# Designing a nanobody against FlaF

The target is FlaF, a bacterial regulator of flagellar biosynthesis. The modelled binding site is mostly helical and mixes hydrophobic side chains with polar and charged ones.

Target sequence: MQTQVQAYQNTHKMVMSDREVEAAVLTKAALKLRDCQENWSRGGSNGMLDEALRYNQLVWSIFQAEITRKDHPMPVDLRQKVLTLSRFIDRRIFEVMAYPNAAKLDAVININLNLAAGLRGSPSGDVED

Starting nanobody: EVQLVESGGGVVQPGGSLRLSCAASGSTFTILTSAWYRQAPGKQRELVALIYRGGGTESADSVKGRFTISRVNAKDTVYLQMNSLRPEDTALYYCYMLVLRGSDYDSYWGQGTLVTVSS

This is the structural model for those sequences.
Amino acid sequence: MQTQVQAYQNTHKMVMSDREVEAAVLTKAALKLRDCQENWSRGGSNGMLDEALRYNQLVWSIFQAEITRKDHPMPVDLRQKVLTLSRFIDRRIFEVMAYPNAAKLDAVININLNLAAGLRGSPSGDVED
Amino acid sequence: EVQLVESGGGVVQPGGSLRLSCAASGSTFTILTSAWYRQAPGKQRELVALIYRGGGTESADSVKGRFTISRVNAKDTVYLQMNSLRPEDTALYYCYMLVLRGSDYDSYWGQGTLVTVSS
């Protein structure tokens, strides 16, 4: 009983720590895009947009790999919702790479920030708003 | 230092097929995600198809059902199978890859391969 409780608590702390790291990288990904919007001059030719888009691609590719693991602790229906968001994010990023558009970044920024807020508020991976 | 080499472009009649290839070479790397873009003269560059890290794919509405992106990891190569080609598909086609090497990541673009669809 005590050994099983300790194992559970250690696993729970690790999951909470991973979620806090995930929330931080999602926040960073959103802020990089917001900085591009706030300094938008002529379609992002100075490399700042390219860097922000690559960072967002990296973050979401990692999430895609993690949430498709068979043993991932997130409930299946929530994983499907996150996977759907990841596909929207990927398509929007690829579209902005084709032709820069500051307004198209709004949805990506908002999704990143909302997911980050949900991860900070829900240590068990319950469905978030 | 990853290099992308595109091939498979050419001239084809309407209704024909082409298969574009984008081979990545260099030191040990993992392809995270990749896409094909196209740009016709005087037109805006547009996304044609993409492949996710997990192997899922998506094609733009304008080519859905006709173009299919795929990847062969053993060859580090991404393909675009183009069927039922139309004159409006005439464009310079580019491949894009996001690549991970160790803890570093970077993106690469091919030089482009020309596809001309004309009678």

Residues are numbered sequentially along each chain, not by an antibody scheme, and every substitution is in the binder. All structures and outcomes come from computational predictions, not measurements.

## Thr33Tyr and Tyr105Val

Problem: The binder's Thr33 in CDR1 rests against target Phe94, and its Tyr105 in CDR3 lies across target Arg54, Tyr55 and Leu58. What happens when the first grows and the second shrinks?

Solution: The variant ranks far worse than the starting design and has no reliable pose. Crowding at 33 or lost packing at 105 could be responsible.

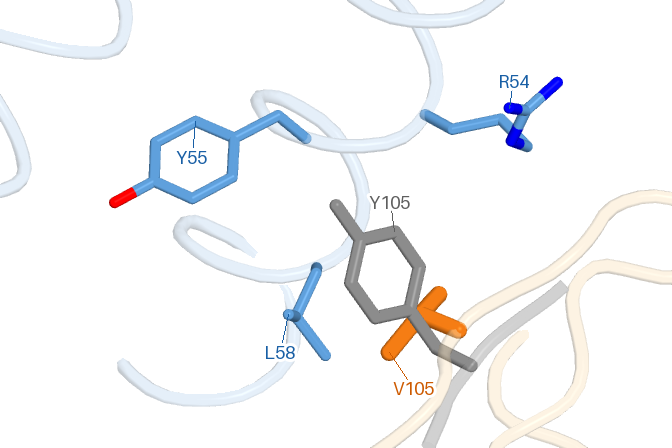
Tyr105Val laid onto the earlier pose, with the old side chain gray, the new one orange, and target Arg54, Tyr55 and Leu58 blue. Dashes in these pictures mark polar contacts in a single prediction; the text follows the consensus of the predictions, so the two can differ.

## Leu32Gln and Tyr96Phe

Problem: Binder Leu32 in CDR1 grazes target Leu58 and Ser61. Tyr96 in CDR3 hydrogen-bonds to target Gln57 and packs against target Gln57, Phe94 and Met97. What if 32 turns polar and 96 loses its hydroxyl?

Solution: The pair is predicted to weaken binding greatly, and the nanobody cannot be placed confidently. Losing the hydrogen bond may matter, but Leu32Gln could also contribute.

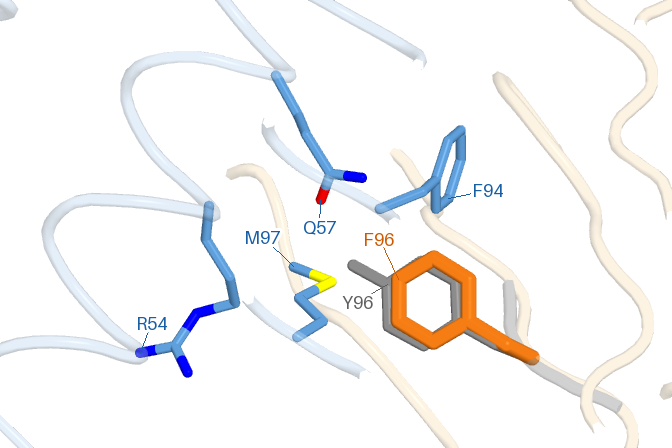
Tyr96Phe laid onto the earlier pose, with target Arg54, Gln57, Phe94 and Met97.

## Tyr96Asn

Problem: How does a small polar amide compare with binder Tyr96, which spans target Gln57, Phe94 and Met97?

Solution: This is a much poorer predicted binder, with no dependable pose. Asparagine can form hydrogen bonds, but probably lacks the reach and packing surface of tyrosine.

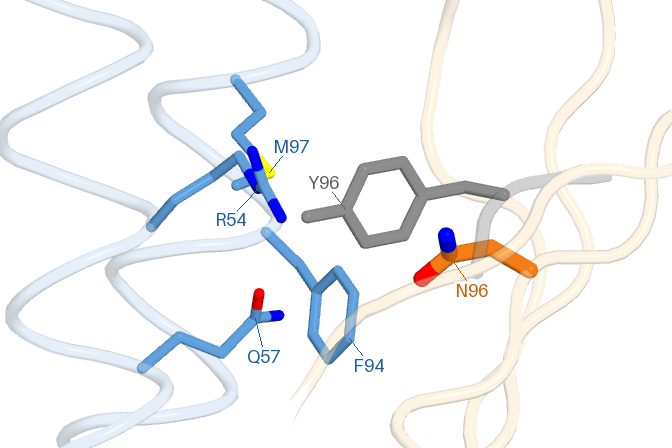
Tyr96Asn with target Arg54, Gln57, Phe94 and Met97.

## Tyr96Ile

Problem: What if hydrophobic isoleucine takes that tyrosine's place beside target Gln57, Phe94 and Met97?

Solution: The variant is far inferior by the score. The nanobody adopts a different pose, in which its Ile96 meets target Leu58. Hydrophobicity alone seems insufficient to hold the original arrangement.

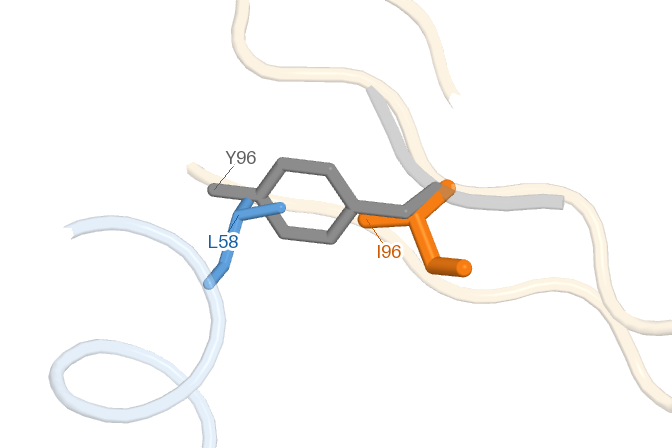
Tyr96Ile near target Leu58, with the old binder laid onto the new pose.

## Tyr96His and Leu98Phe

Problem: In CDR3, Tyr96 hydrogen-bonds to target Gln57, while Leu98 sits against target Arg54, Gln57 and Leu58. How do a smaller ring at 96 and a new ring at 98 fare?

Solution: They rank far worse, leaving the pose uncertain. Histidine may fall short of tyrosine's partners, and phenylalanine may fit leucine's space poorly.

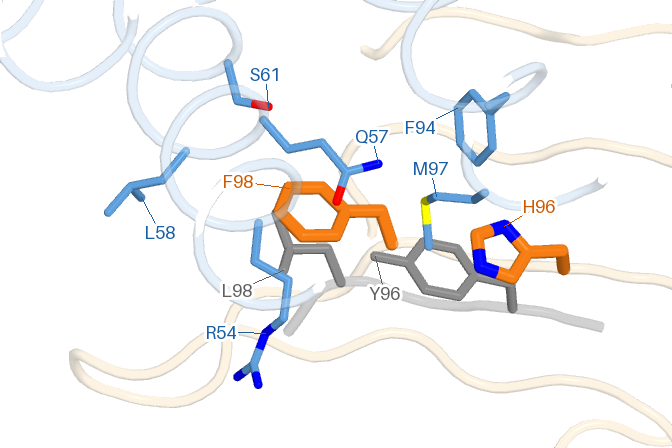
Tyr96His and Leu98Phe with target Arg54, Gln57, Leu58, Ser61, Phe94 and Met97.

## Tyr96Phe and Leu98Ala

Problem: Both of these binder residues touch target Gln57. What follows from removing the hydroxyl of Tyr96 and trimming Leu98 to a methyl group?

Solution: Binding is predicted to weaken sharply, and no trustworthy pose emerges. The variant probably gives up a hydrogen bond and hydrophobic packing together.

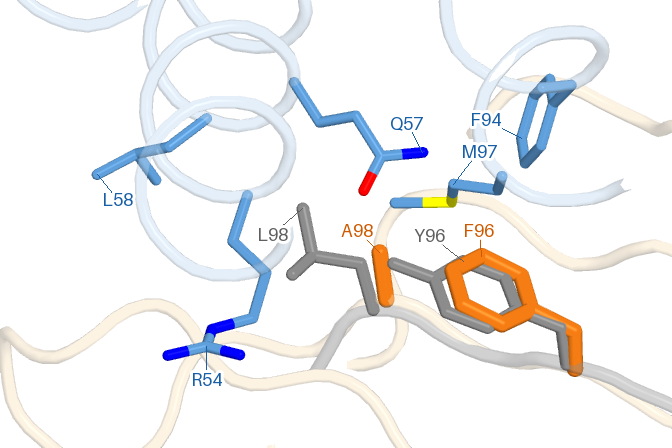
Tyr96Phe and Leu98Ala laid onto the earlier pose, with target Arg54, Gln57, Leu58, Phe94 and Met97.

## Tyr52Phe

Problem: Tyr52 in CDR2 lies against target Arg87 and Asp90. What does removing just its hydroxyl do?

Solution: It gives a much poorer predicted binder without a confident placement, so the starting design remains the best design so far. A wholly nonpolar ring may be ill suited to these charged neighbours.

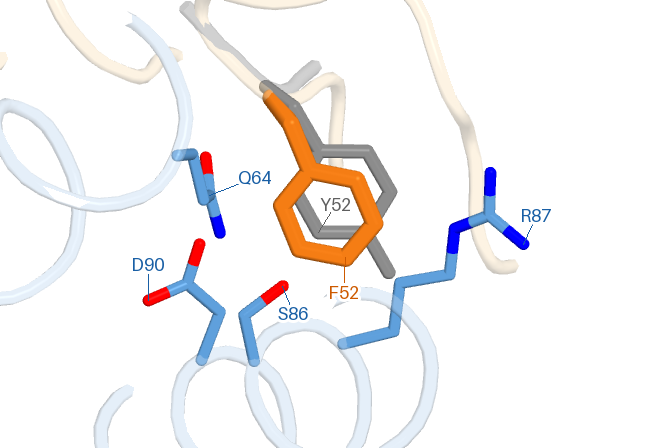
Tyr52Phe with target Gln64, Ser86, Arg87 and Asp90.

## Thr33Pro

Problem: Binder Thr33 touches target Phe94. How does proline, which restricts the backbone, behave in its place?

Solution: The variant ranks better and becomes the best design so far. Pro33 keeps the contact with target Phe94. Its compact nonpolar ring may suit the aromatic surface or steady CDR1, though the contacts alone do not explain the gain.

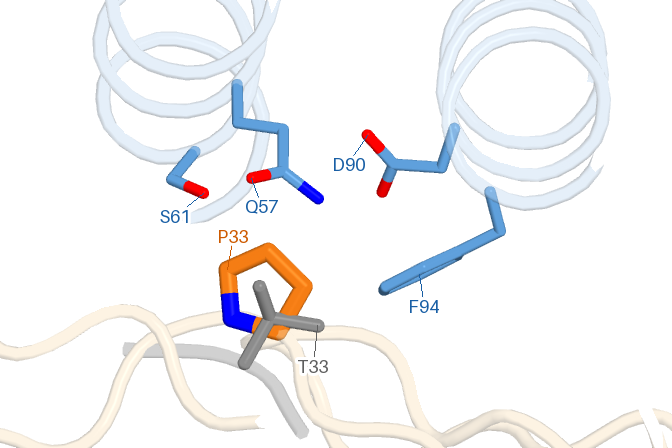
Thr33Pro with target Gln57, Ser61, Asp90 and Phe94.

## Gly54Thr and Glu58Asp

Problem: In CDR2, Gly54 only brushes target Gln64, and Glu58 forms a salt bridge with target Arg91. What comes of adding a side chain to the first and shortening the second?

Solution: The pair is predicted to strengthen binding, and both substitutions are carried forward with Pro33. Binder Thr54 packs against target Gln64, and binder Asp58 keeps the salt bridge. Target Arg91 also gains a backbone hydrogen bond with binder Ser59, although the like-charged binder Lys64 now lies nearby. CDR2 may fit more closely, but neither substitution can be credited alone.

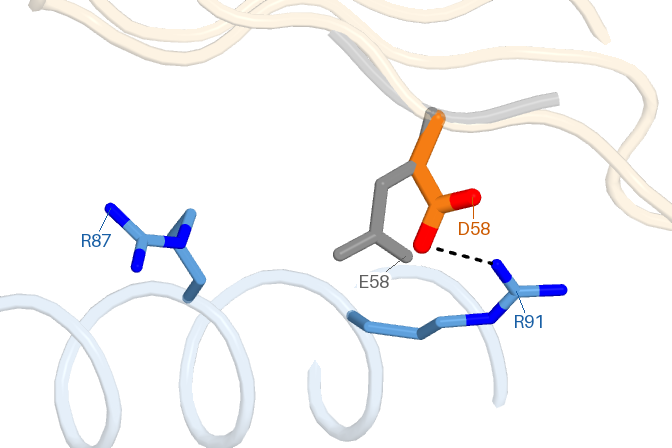
Glu58Asp with target Arg87 and Arg91.

## Leu98Thr and Leu100Ile

Problem: Binder Leu98 now contacts target Arg54 and Gln57, while Leu100, also in CDR3, skims target Leu58. What if they become threonine and isoleucine?

Solution: The result is far inferior by the score to the best design so far. Thr98 hardly reaches target Gln57, and Ile100 has no consistent contact. Binder Arg53 shifts from target Ser61 to Gln64, while binder Tyr96 and Tyr105 lose their packing against target Gln57 and Tyr55, respectively. The pair appears to loosen the hold of CDR3.

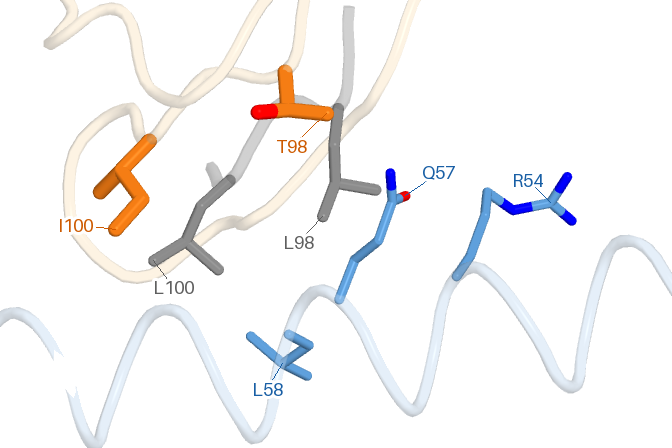
Leu98Thr and Leu100Ile with target Arg54, Gln57 and Leu58.

## Gly56Ser

Problem: Gly56 in CDR2 makes no lasting contact with the target. What does serine do here?

Solution: The variant ranks about the same and is not kept. Binder Arg53 picks up a contact with target Gln64, but Ser56 itself finds no steady partner, which probably explains the unchanged standing.

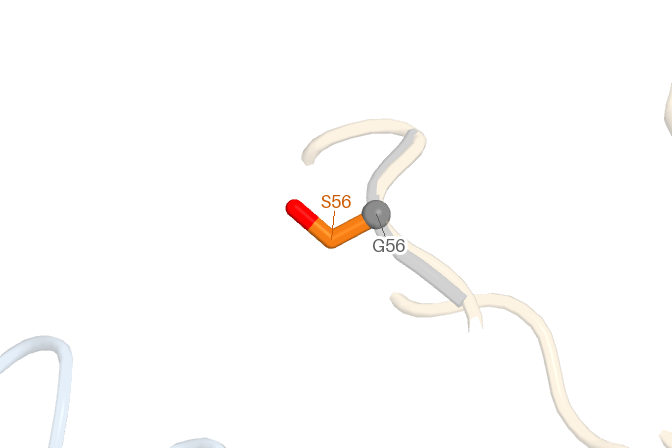
Gly56Ser, with no target residue close enough to draw.

## Leu50Gly and Ser107Lys

Problem: Leu50 in CDR2 presses against target Arg91 and Phe94, and Ser107 in CDR3 against target Arg54. What happens when one loses its side chain and the other gains a positive charge?

Solution: The variant is a far poorer predicted binder. Lys107 still touches target Arg54 and adds a salt bridge to target Asp50, but Gly50 scarcely meets target Phe94. Among other shifts, binder Arg45 loses its hydrogen bond to the backbone of target Ala98. Lost leucine packing may outweigh the new charge pair, though the two effects are not separated.

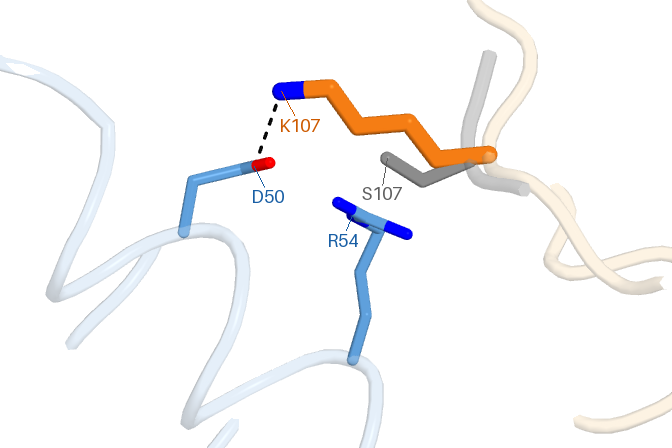
Ser107Lys with target Asp50 and Arg54.

## Tyr52Ser and Gly56Ser

Problem: Binder Tyr52 rests on target Arg87 and Asp90, while binder Gly56 has no regular partner. How does serine at both positions compare?

Solution: This variant is superior by the score and becomes the best design so far. Ser52 lightly touches target Gln64 and Asp90, and Ser56 grazes target Arg87. Binder Pro33, Leu50 and Asp58 gain packing against target Gln57, Asp90 and Arg91, respectively, while binder Trp109 leaves target Met97.

Since Gly56Ser alone made little difference, Tyr52Ser probably drives the gain, alone or jointly with it. Serine keeps a hydroxyl, which phenylalanine lacked, and its small size may let neighbouring residues settle closer.

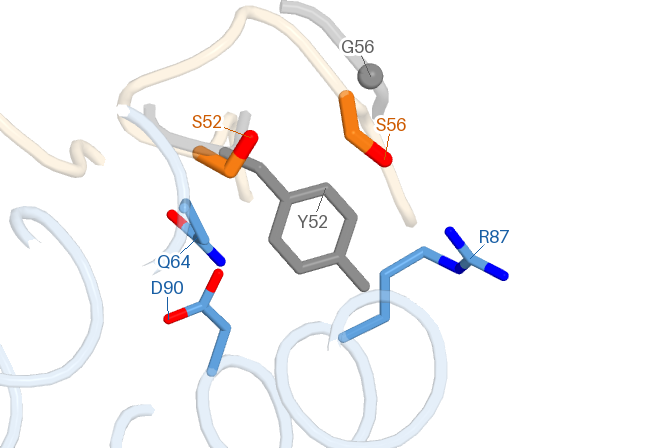
Tyr52Ser and Gly56Ser with target Gln64, Arg87 and Asp90.

## Leu32Gln and Tyr96Asp

Problem: Binder Leu32 now sits against target Ser61, and binder Tyr96 still engages target Gln57, Phe94 and Met97. What do an amide at 32 and an acid at 96 bring?

Solution: The variant ranks far worse, with no reliable pose. A short, charged aspartate probably suits the hydrophobic patch poorly, though the share due to Leu32Gln is unknown.

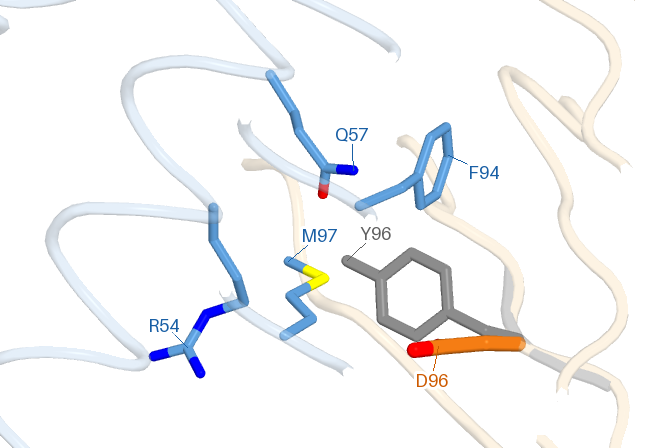
Tyr96Asp laid onto the earlier pose, with target Arg54, Gln57, Phe94 and Met97.

## Leu98Phe

Problem: Binder Leu98 contacts target Arg54, Gln57 and Leu58. What does phenylalanine do here as the only substitution?

Solution: It is predicted to weaken binding greatly. Phe98 keeps target Arg54 and Gln57 but trades target Leu58 for Phe94 and Met97. Binder Tyr105 loses target Tyr55, and binder Asp106 loses its salt bridge with target Arg54. The larger ring seems to make its contacts at the expense of the rest of CDR3.

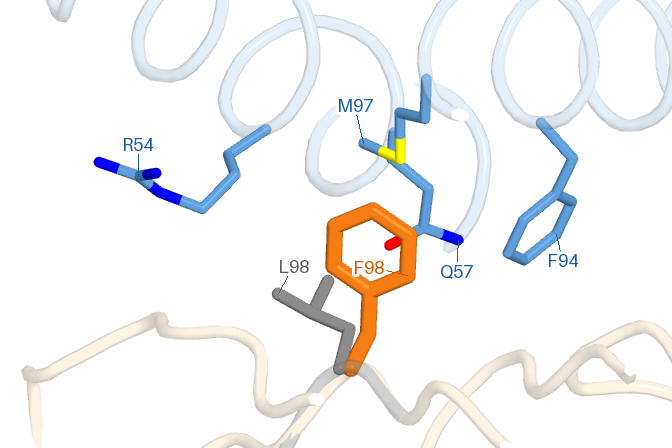
Leu98Phe near target Arg54, Gln57, Phe94 and Met97, with the old binder laid onto the new pose.

## What FlaF asks of a binder

The best design overall carries Thr33Pro, Tyr52Ser, Gly54Thr, Gly56Ser and Glu58Asp. It ranks far better than the start, and its interface is predicted with confidence.

Final sequence: EVQLVESGGGVVQPGGSLRLSCAASGSTFTILPSAWYRQAPGKQRELVALISRTGSTDSADSVKGRFTISRVNAKDTVYLQMNSLRPEDTALYYCYMLVLRGSDYDSYWGQGTLVTVSS

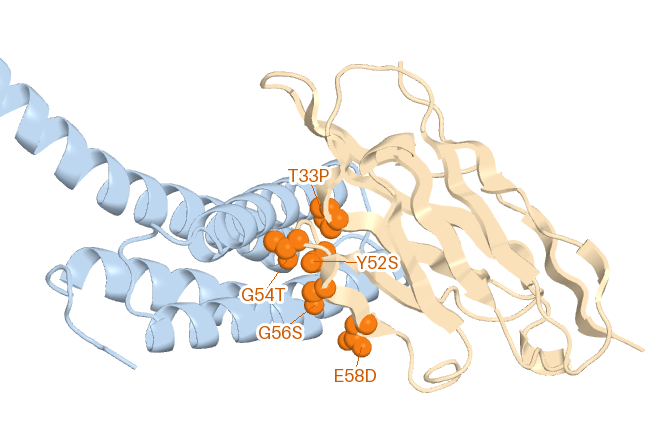
The final complex, with the target pale blue, the binder pale orange, and side chains that differ from the start as orange spheres.

The predictions favor surrounding target Phe94 with hydrophobic and aromatic side chains, here binder Pro33, Ala35, Tyr37, Leu47, Leu50 and Tyr96. Framework Tyr37 and Arg45 add hydrogen bonds to the target's backbone. In CDR3, they favor tyrosine at 96, which combines packing with a hydrogen bond to target Gln57, and a medium-sized leucine at 98, with binder Tyr105 and Asp106 engaging target Arg54.

In CDR2, the preferred combination is small and polar: serines at 52 and 56, threonine at 54 against target Gln64, and aspartate at 58 paired with target Arg91.

The predictions argue against replacing binder Tyr96 or putting phenylalanine at 52 or 98. Shrinking binder positions 50, 98 or 105, or placing tyrosine at 33, also looks unfavorable, although that evidence comes only from paired substitutions. A new contact is best judged alongside the existing ones it displaces.